# Minibinder mutations against a Myxococcus DUSAM domain-containing protein

The binder covered a mostly helical surface of a DUSAM domain-containing protein from Myxococcus, where exposed leucine, valine and tyrosine side chains lay between arginine-rich patches. All structures and outcomes here came from computation, and none from experiment.

Target sequence: MSDELDWDPIRTLARRVLQGGEGLVLTDDIRTLLERTAREVGIGISEATDLLATDAGARTLLEECARRIREGSSRMVSSLNQMYRHKRAGDFDAARQVMRDVLAVERVPHYREVAQGQLDEMSDDP

Starting binder: MDLLEFLEELFENDADWEEFEREMRRILRELGVDSEDEIEEIVNEVMLSLYIIYQRLKRRRRRR

A model of the two together, with the target as the first chain:
Amino acid sequence: MSDELDWDPIRTLARRVLQGGEGLVLTDDIRTLLERTAREVGIGISEATDLLATDAGARTLLEECARRIREGSSRMVSSLNQMYRHKRAGDFDAARQVMRDVLAVERVPHYREVAQGQLDEMSDDP
Amino acid sequence: MDLLEFLEELFENDADWEEFEREMRRILRELGVDSEDEIEEIVNEVMLSLYIIYQRLKRRRRRR
């Protein structure tokens, strides 16, 4: 488990603002959280800086961060399940392809590292 | 059964994976989590956390 990766704060903020209807006010703490999370989910520093120029842009950034985390975790769990199904059937080419398909669309470094790690581990399989 | 053996059975046995996710959803509903989106988020987070732990333990065993 990565020592520095903690998305509970951004998930909590997203639930309050996007689902709960709270206004988003760019305090120093909220700005720092959004800047950190944007980096962690693969949003470029220039794009994040531009979005953080306004409260509306900050909301857009929050939405994109939350979306990447939710979609990435769902994709990774589903893909790992499919990968193991192929491995159990002895079809290691299909198992590797599942992870390559993840890497083709995944922008979040953490999820990309999981997929690449599985490819590396399968390099010696038939 | 130790933790590594449990995790191997969980991830490498199709029926155990589905059963674990189903039981987790049931427990979350019993605990009062009403949103299906929140339930799926928690289930996915737990599965990924366990998977990362599983990979870490496998690597440690191989280095012995």

The binder had three helices. The first two met the target around its Y84 and R88, while the long third helix ran from target R15 past V77 and V114 to E121. Each variant was made from the running best and compared with it. All mutations were in the binder.

## Y51V + Q55M

In the third helix, Y51 lay against target L80, Y84, V114 and Q118, and both it and Q55 hydrogen-bonded to Q118. The variant was predicted to bind better and became the running best.

V51 kept only target L80, M55 rested on target Q118 and E121, and binder L48 and I52 gained target V114. Closer nonpolar packing may have outweighed the lost hydrogen bonds, though neither mutation was tested alone.

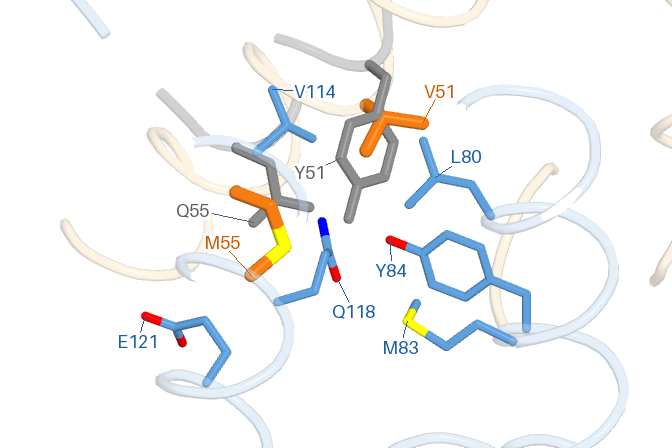
Y51V + Q55M, with old side chains in gray, new ones in orange and target residues, including L80, Y84, V114, Q118 and E121, in blue. Dashes in these pictures mark polar contacts in a single prediction; the text goes by what most predictions agree on, which may be fewer bonds.

## E45A + R56E

Both sites were in the third helix, where E45 formed a salt bridge with target R11 and R56 grazed target S2. Predicted binding hardly changed, and the running best stayed.

A45 only brushed target S73, and E56 had no lasting partner. The bridge to R11 appeared dispensable.

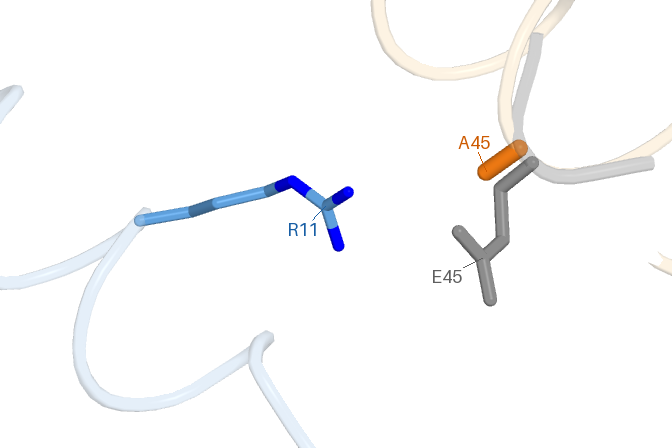
E45A beside target R11.

## E12Q + N44K

E12, in the first helix, touched target Y84 and paired with target K87, while N44, in the third, lay on target V77. These mutations were expected to hurt greatly.

Q12 lost both partners and just reached target R88. K44 kept V77 and hydrogen-bonded to target S74. Both changes made the binder more positive against a basic surface, which may explain the loss.

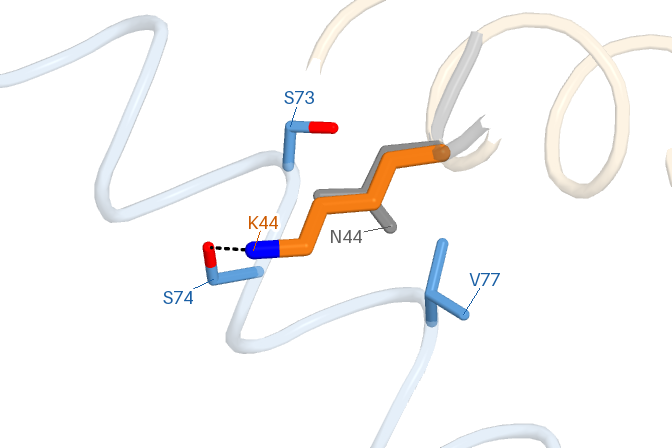
N44K with target S73, S74 and V77.

## A15L + L48M

A15, in the second helix, touched target R88, and L48, midway along the third, sat against target Y111 and V114. The result was a poorer predicted binder.

L15 made no persistent contact. M48 added target M76 and V77, but binder W17 lost target Y84. Either larger side chain may have disturbed the fit.

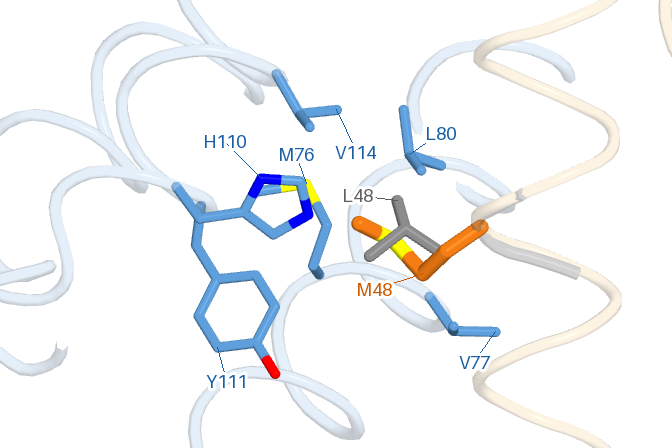
L48M among target M76, V77, Y111 and V114.

## E8R + R56K

Binder E8, in the first helix, had no regular partner, and R56 only skimmed target S2. The variant was predicted to bind about as well as the running best, which was retained.

Neither new residue engaged the target, suggesting that both positions were peripheral.

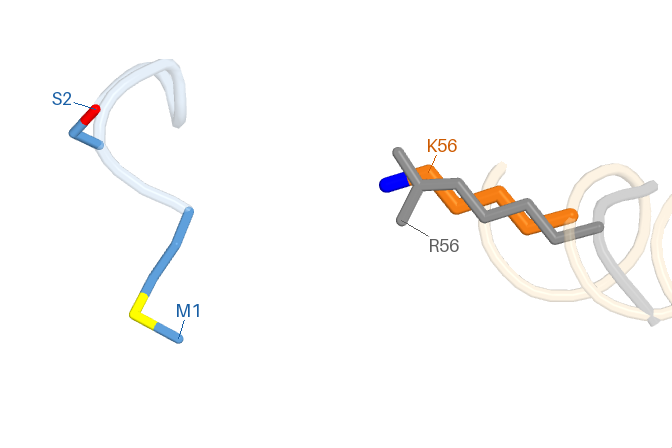
R56K near target M1 and S2.

## W17R + M55Q

From the second helix, W17 covered target L80, N81 and Y84, while M55 lay on target Q118 and E121. The pair was predicted to destabilize the complex severely.

R17 hydrogen-bonded to target N81, but lost L80 and Y84 and brought positive charge near target R85. Q55 hydrogen-bonded to target Q118 and the G117 backbone. These polar bonds probably could not replace the nonpolar packing.

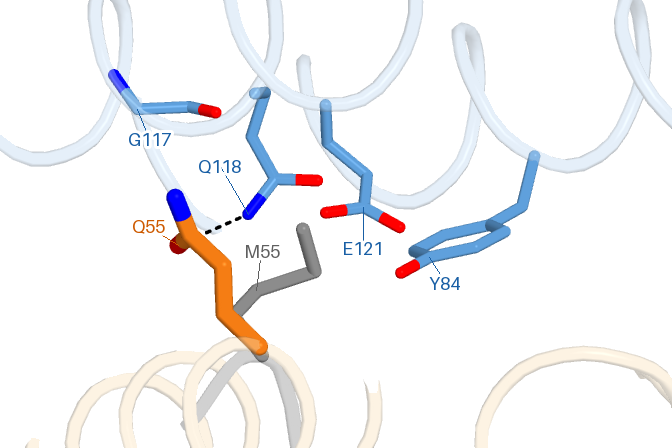
M55Q with target G117, Q118 and E121.

## D37F + E41Y

Early in the third helix, D37 grazed target Q19 and E41 formed a salt bridge with target R15. Predicted binding was far worse.

F37 gained nothing, and Y41 traded the bridge for hydrogen bonds to target D8 and R11. Removing acids beside the target's arginines was a plausible cause.

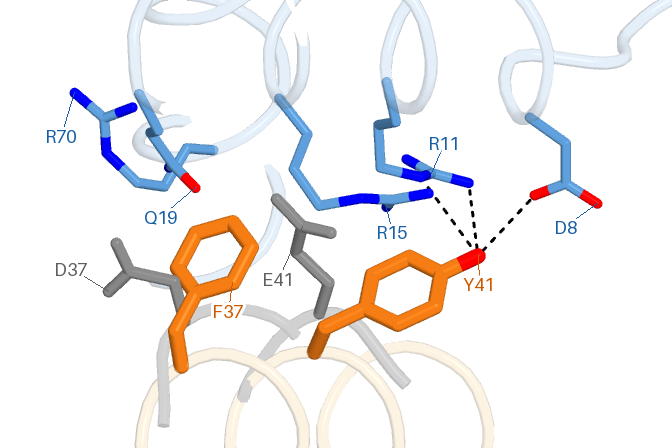
D37F + E41Y with target D8, R11, R15, Q19 and R70.

## E21K + E38R

E21, in the second helix, lightly touched target V77, as E38, in the third, did target R15. The two charge reversals were expected to hurt.

K21 found no partner, R38 sat close to target R15, and binder E18 lost its bridge to target R85. Repulsion likely contributed.

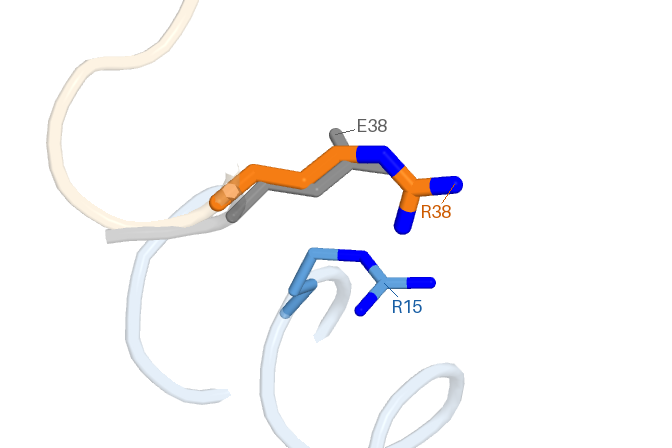
E38R beside target R15.

## W17R + R56K

W17 spanned target L80, N81 and Y84, whereas R56 scarcely reached target S2. This combination made a much poorer predicted binder.

R17 again held only target N81 and lay near target R85, and K56 was free of the target. Because R56K had made little difference alongside E8R, W17R was the likely cause.

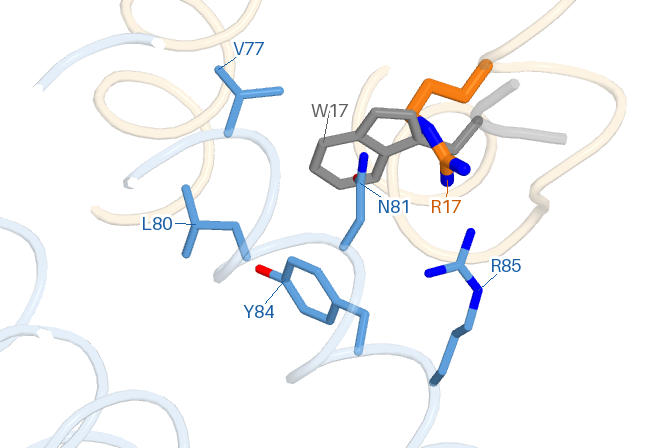
W17R with target L80, N81, Y84 and R85.

## L48Q + M55F

L48 contacted target Y111 and V114, and M55 contacted target Q118 and E121. The variant was predicted to bind far worse.

No reliable binding arrangement emerged, so its contacts were unknown. A polar amide may have suited the nonpolar site at position 48 badly, but the bulk of F55 could also have mattered.

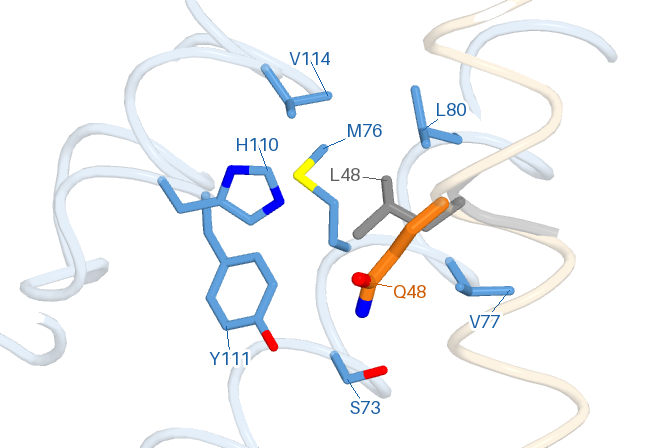
L48Q laid onto the earlier design's pose, with target M76, V77, Y111 and V114.

## F11Y + R62A

F11, in the first helix, lay on target Y84 and made a backbone hydrogen bond to target R88. R62, near the C-terminus, paired with target E121. The changes were predicted to destabilize the complex.

Y11 preserved the old contacts, while A62 lost the salt bridge. That loss was a plausible reason, although binder W17 also left target Y84 and binder L48 left target V114.

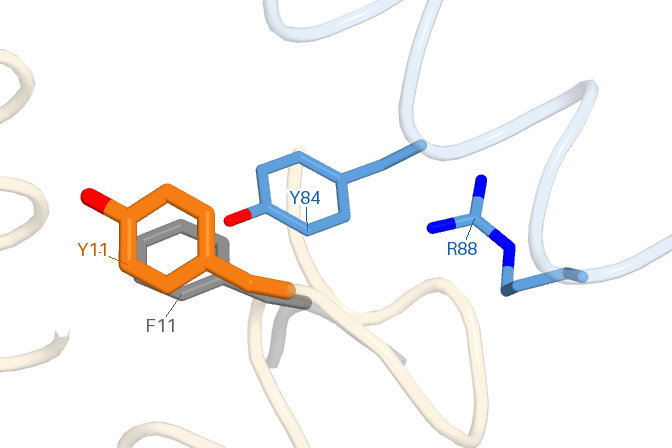
F11Y with target Y84 and R88.

## W17R + I52V

W17 rested on target L80, N81 and Y84, and I52, in the third helix, on target V114. Together the mutations were expected to hurt badly.

R17 made the same contacts as in its earlier variants, and the shorter V52 only brushed target H110 and V114. A large loss with each different partner mutation pointed to W17R.

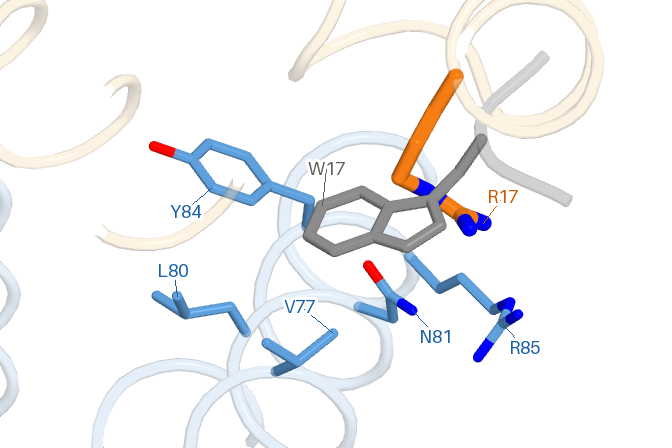
W17R among target V77, L80, N81, Y84 and R85.

## W17Y + N44H

W17 bridged target L80, N81 and Y84, and N44 touched target V77. A large drop in binding was predicted.

Y17 reached only target N81. H44 added target S73 and S74, hydrogen-bonding to S73, while binder M47 lost target V77. Tyrosine may have been too small to stand in for tryptophan, or histidine, like lysine, too large at position 44.

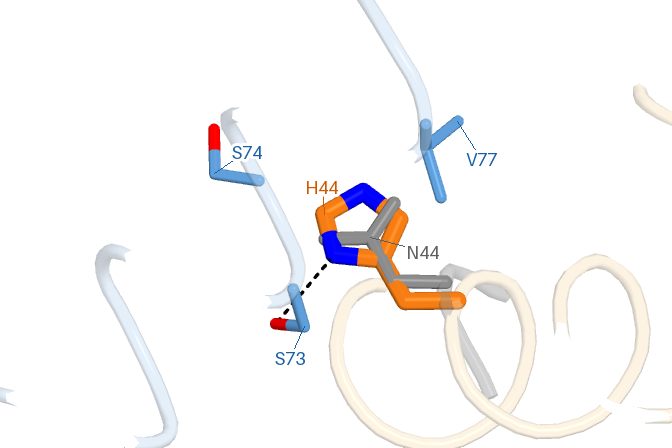
N44H with target S73, S74 and V77.

## E45D + L48F

E45 paired with target R11, and L48 nestled against target Y111 and V114. This variant was a far poorer predicted binder.

D45 kept the bridge but came near the like-charged target D8. F48 added target M76 and H110. Since position 45 had tolerated alanine, crowding by the phenyl ring seemed the likelier explanation.

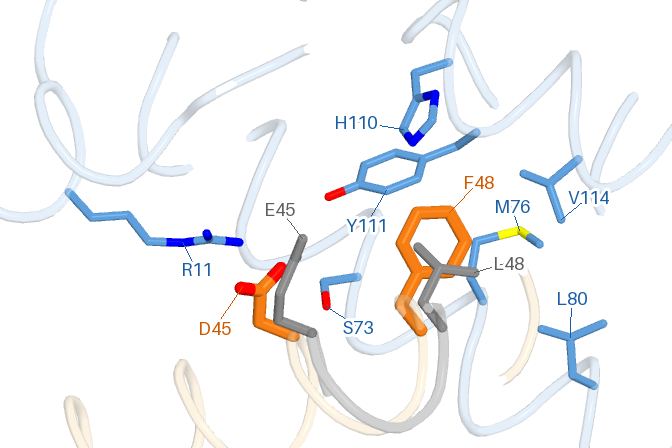
E45D + L48F with target R11, M76, H110, Y111 and V114.

## L48V + V51F

L48 touched target Y111 and V114, and V51, a helical turn away, touched only target L80. The pair was predicted to stabilize the complex and was carried forward as the running best.

V48 fitted against target S73, M76 and Y111, while F51 spread over target L80, Y84, V114 and Q118. Binder D14 also gained a bridge to target R85. The smaller valine may have made room for a ring that covered the same surface as the original tyrosine without its hydroxyl, but the two effects were not separated.

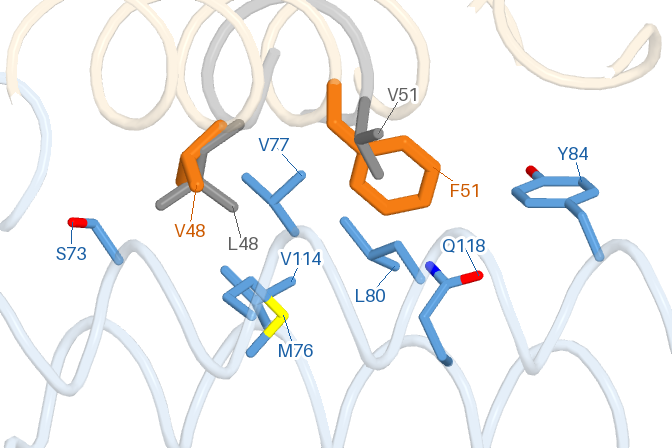
L48V + V51F with target S73, M76, L80, Y84, V114 and Q118.

## D14E + R22E

In the second helix, D14 formed salt bridges with target R85 and R88, and R22 had no stable partner. The mutations were expected neither to help nor to hurt appreciably, and were not kept.

E14 retained both bridges and E22 stayed clear of the target, so either acid seemed to serve at position 14.

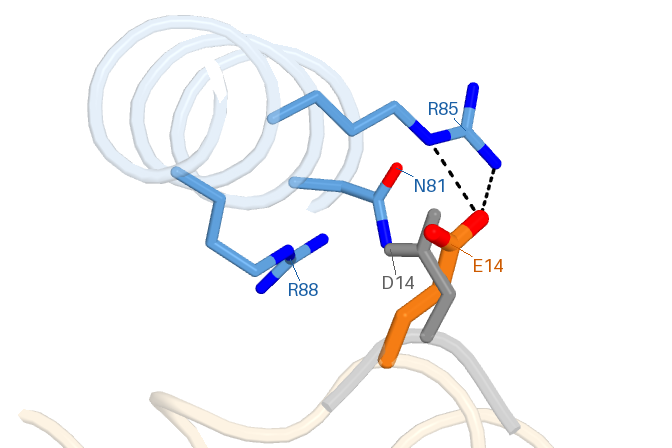
D14E with target N81, R85 and R88.

## E18K + E45L

E18, in the second helix, paired with target R85. E45 paired with target R11 but also lay near target D8. Predicted binding stayed about level, leaving the running best in place.

K18 faced the like-charged R85, while L45 settled against target R11, I69 and S73. New packing and relief from D8 may have offset the lost bridges, or neither bridge mattered much.

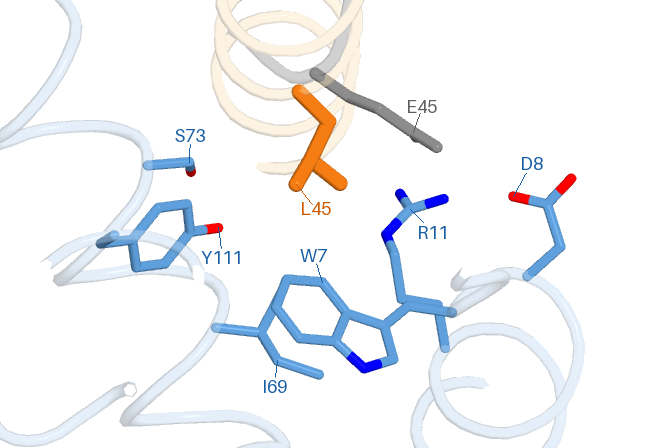
E45L with target D8, R11, I69 and S73.

## The overall best design

The best design carried L48V + Y51F + Q55M relative to the start. It was predicted to bind far better than the starting binder, with a confidently modelled interface.

Final binder: MDLLEFLEELFENDADWEEFEREMRRILRELGVDSEDEIEEIVNEVMVSLFIIYMRLKRRRRRR

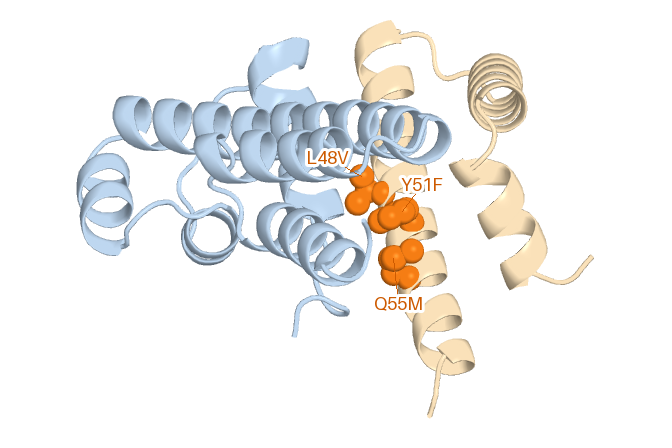
The whole final complex, with the target in pale blue, the binder in pale orange and side chains that differ from the start as orange spheres.

## What the predictions favored on this target

The predictions favored a nonpolar core: binder W17 on target L80 and N81, F11 on target Y84, and I52 on target V114, with a small V48 beside an aromatic F51. Every variant replacing W17 fared far worse, and those with methionine, glutamine or phenylalanine at position 48 also lost ground. M55 arrived with an improvement but had no clear contact in the final model. Mutations came in pairs, so these individual roles remained inferences.

Around the core, the predictions favored acids at binder positions 12, 14, 38 and 41, toward the target's basic patches, and arginine at position 62, which joined R59 in pairing with target E121. Binder positions 8, 18, 22, 45 and 56 appeared tolerant. The changes to avoid were polar residues in the core, larger side chains at positions 44 and 48, and positive charge at positions 17 and 38, next to target R85 and R15.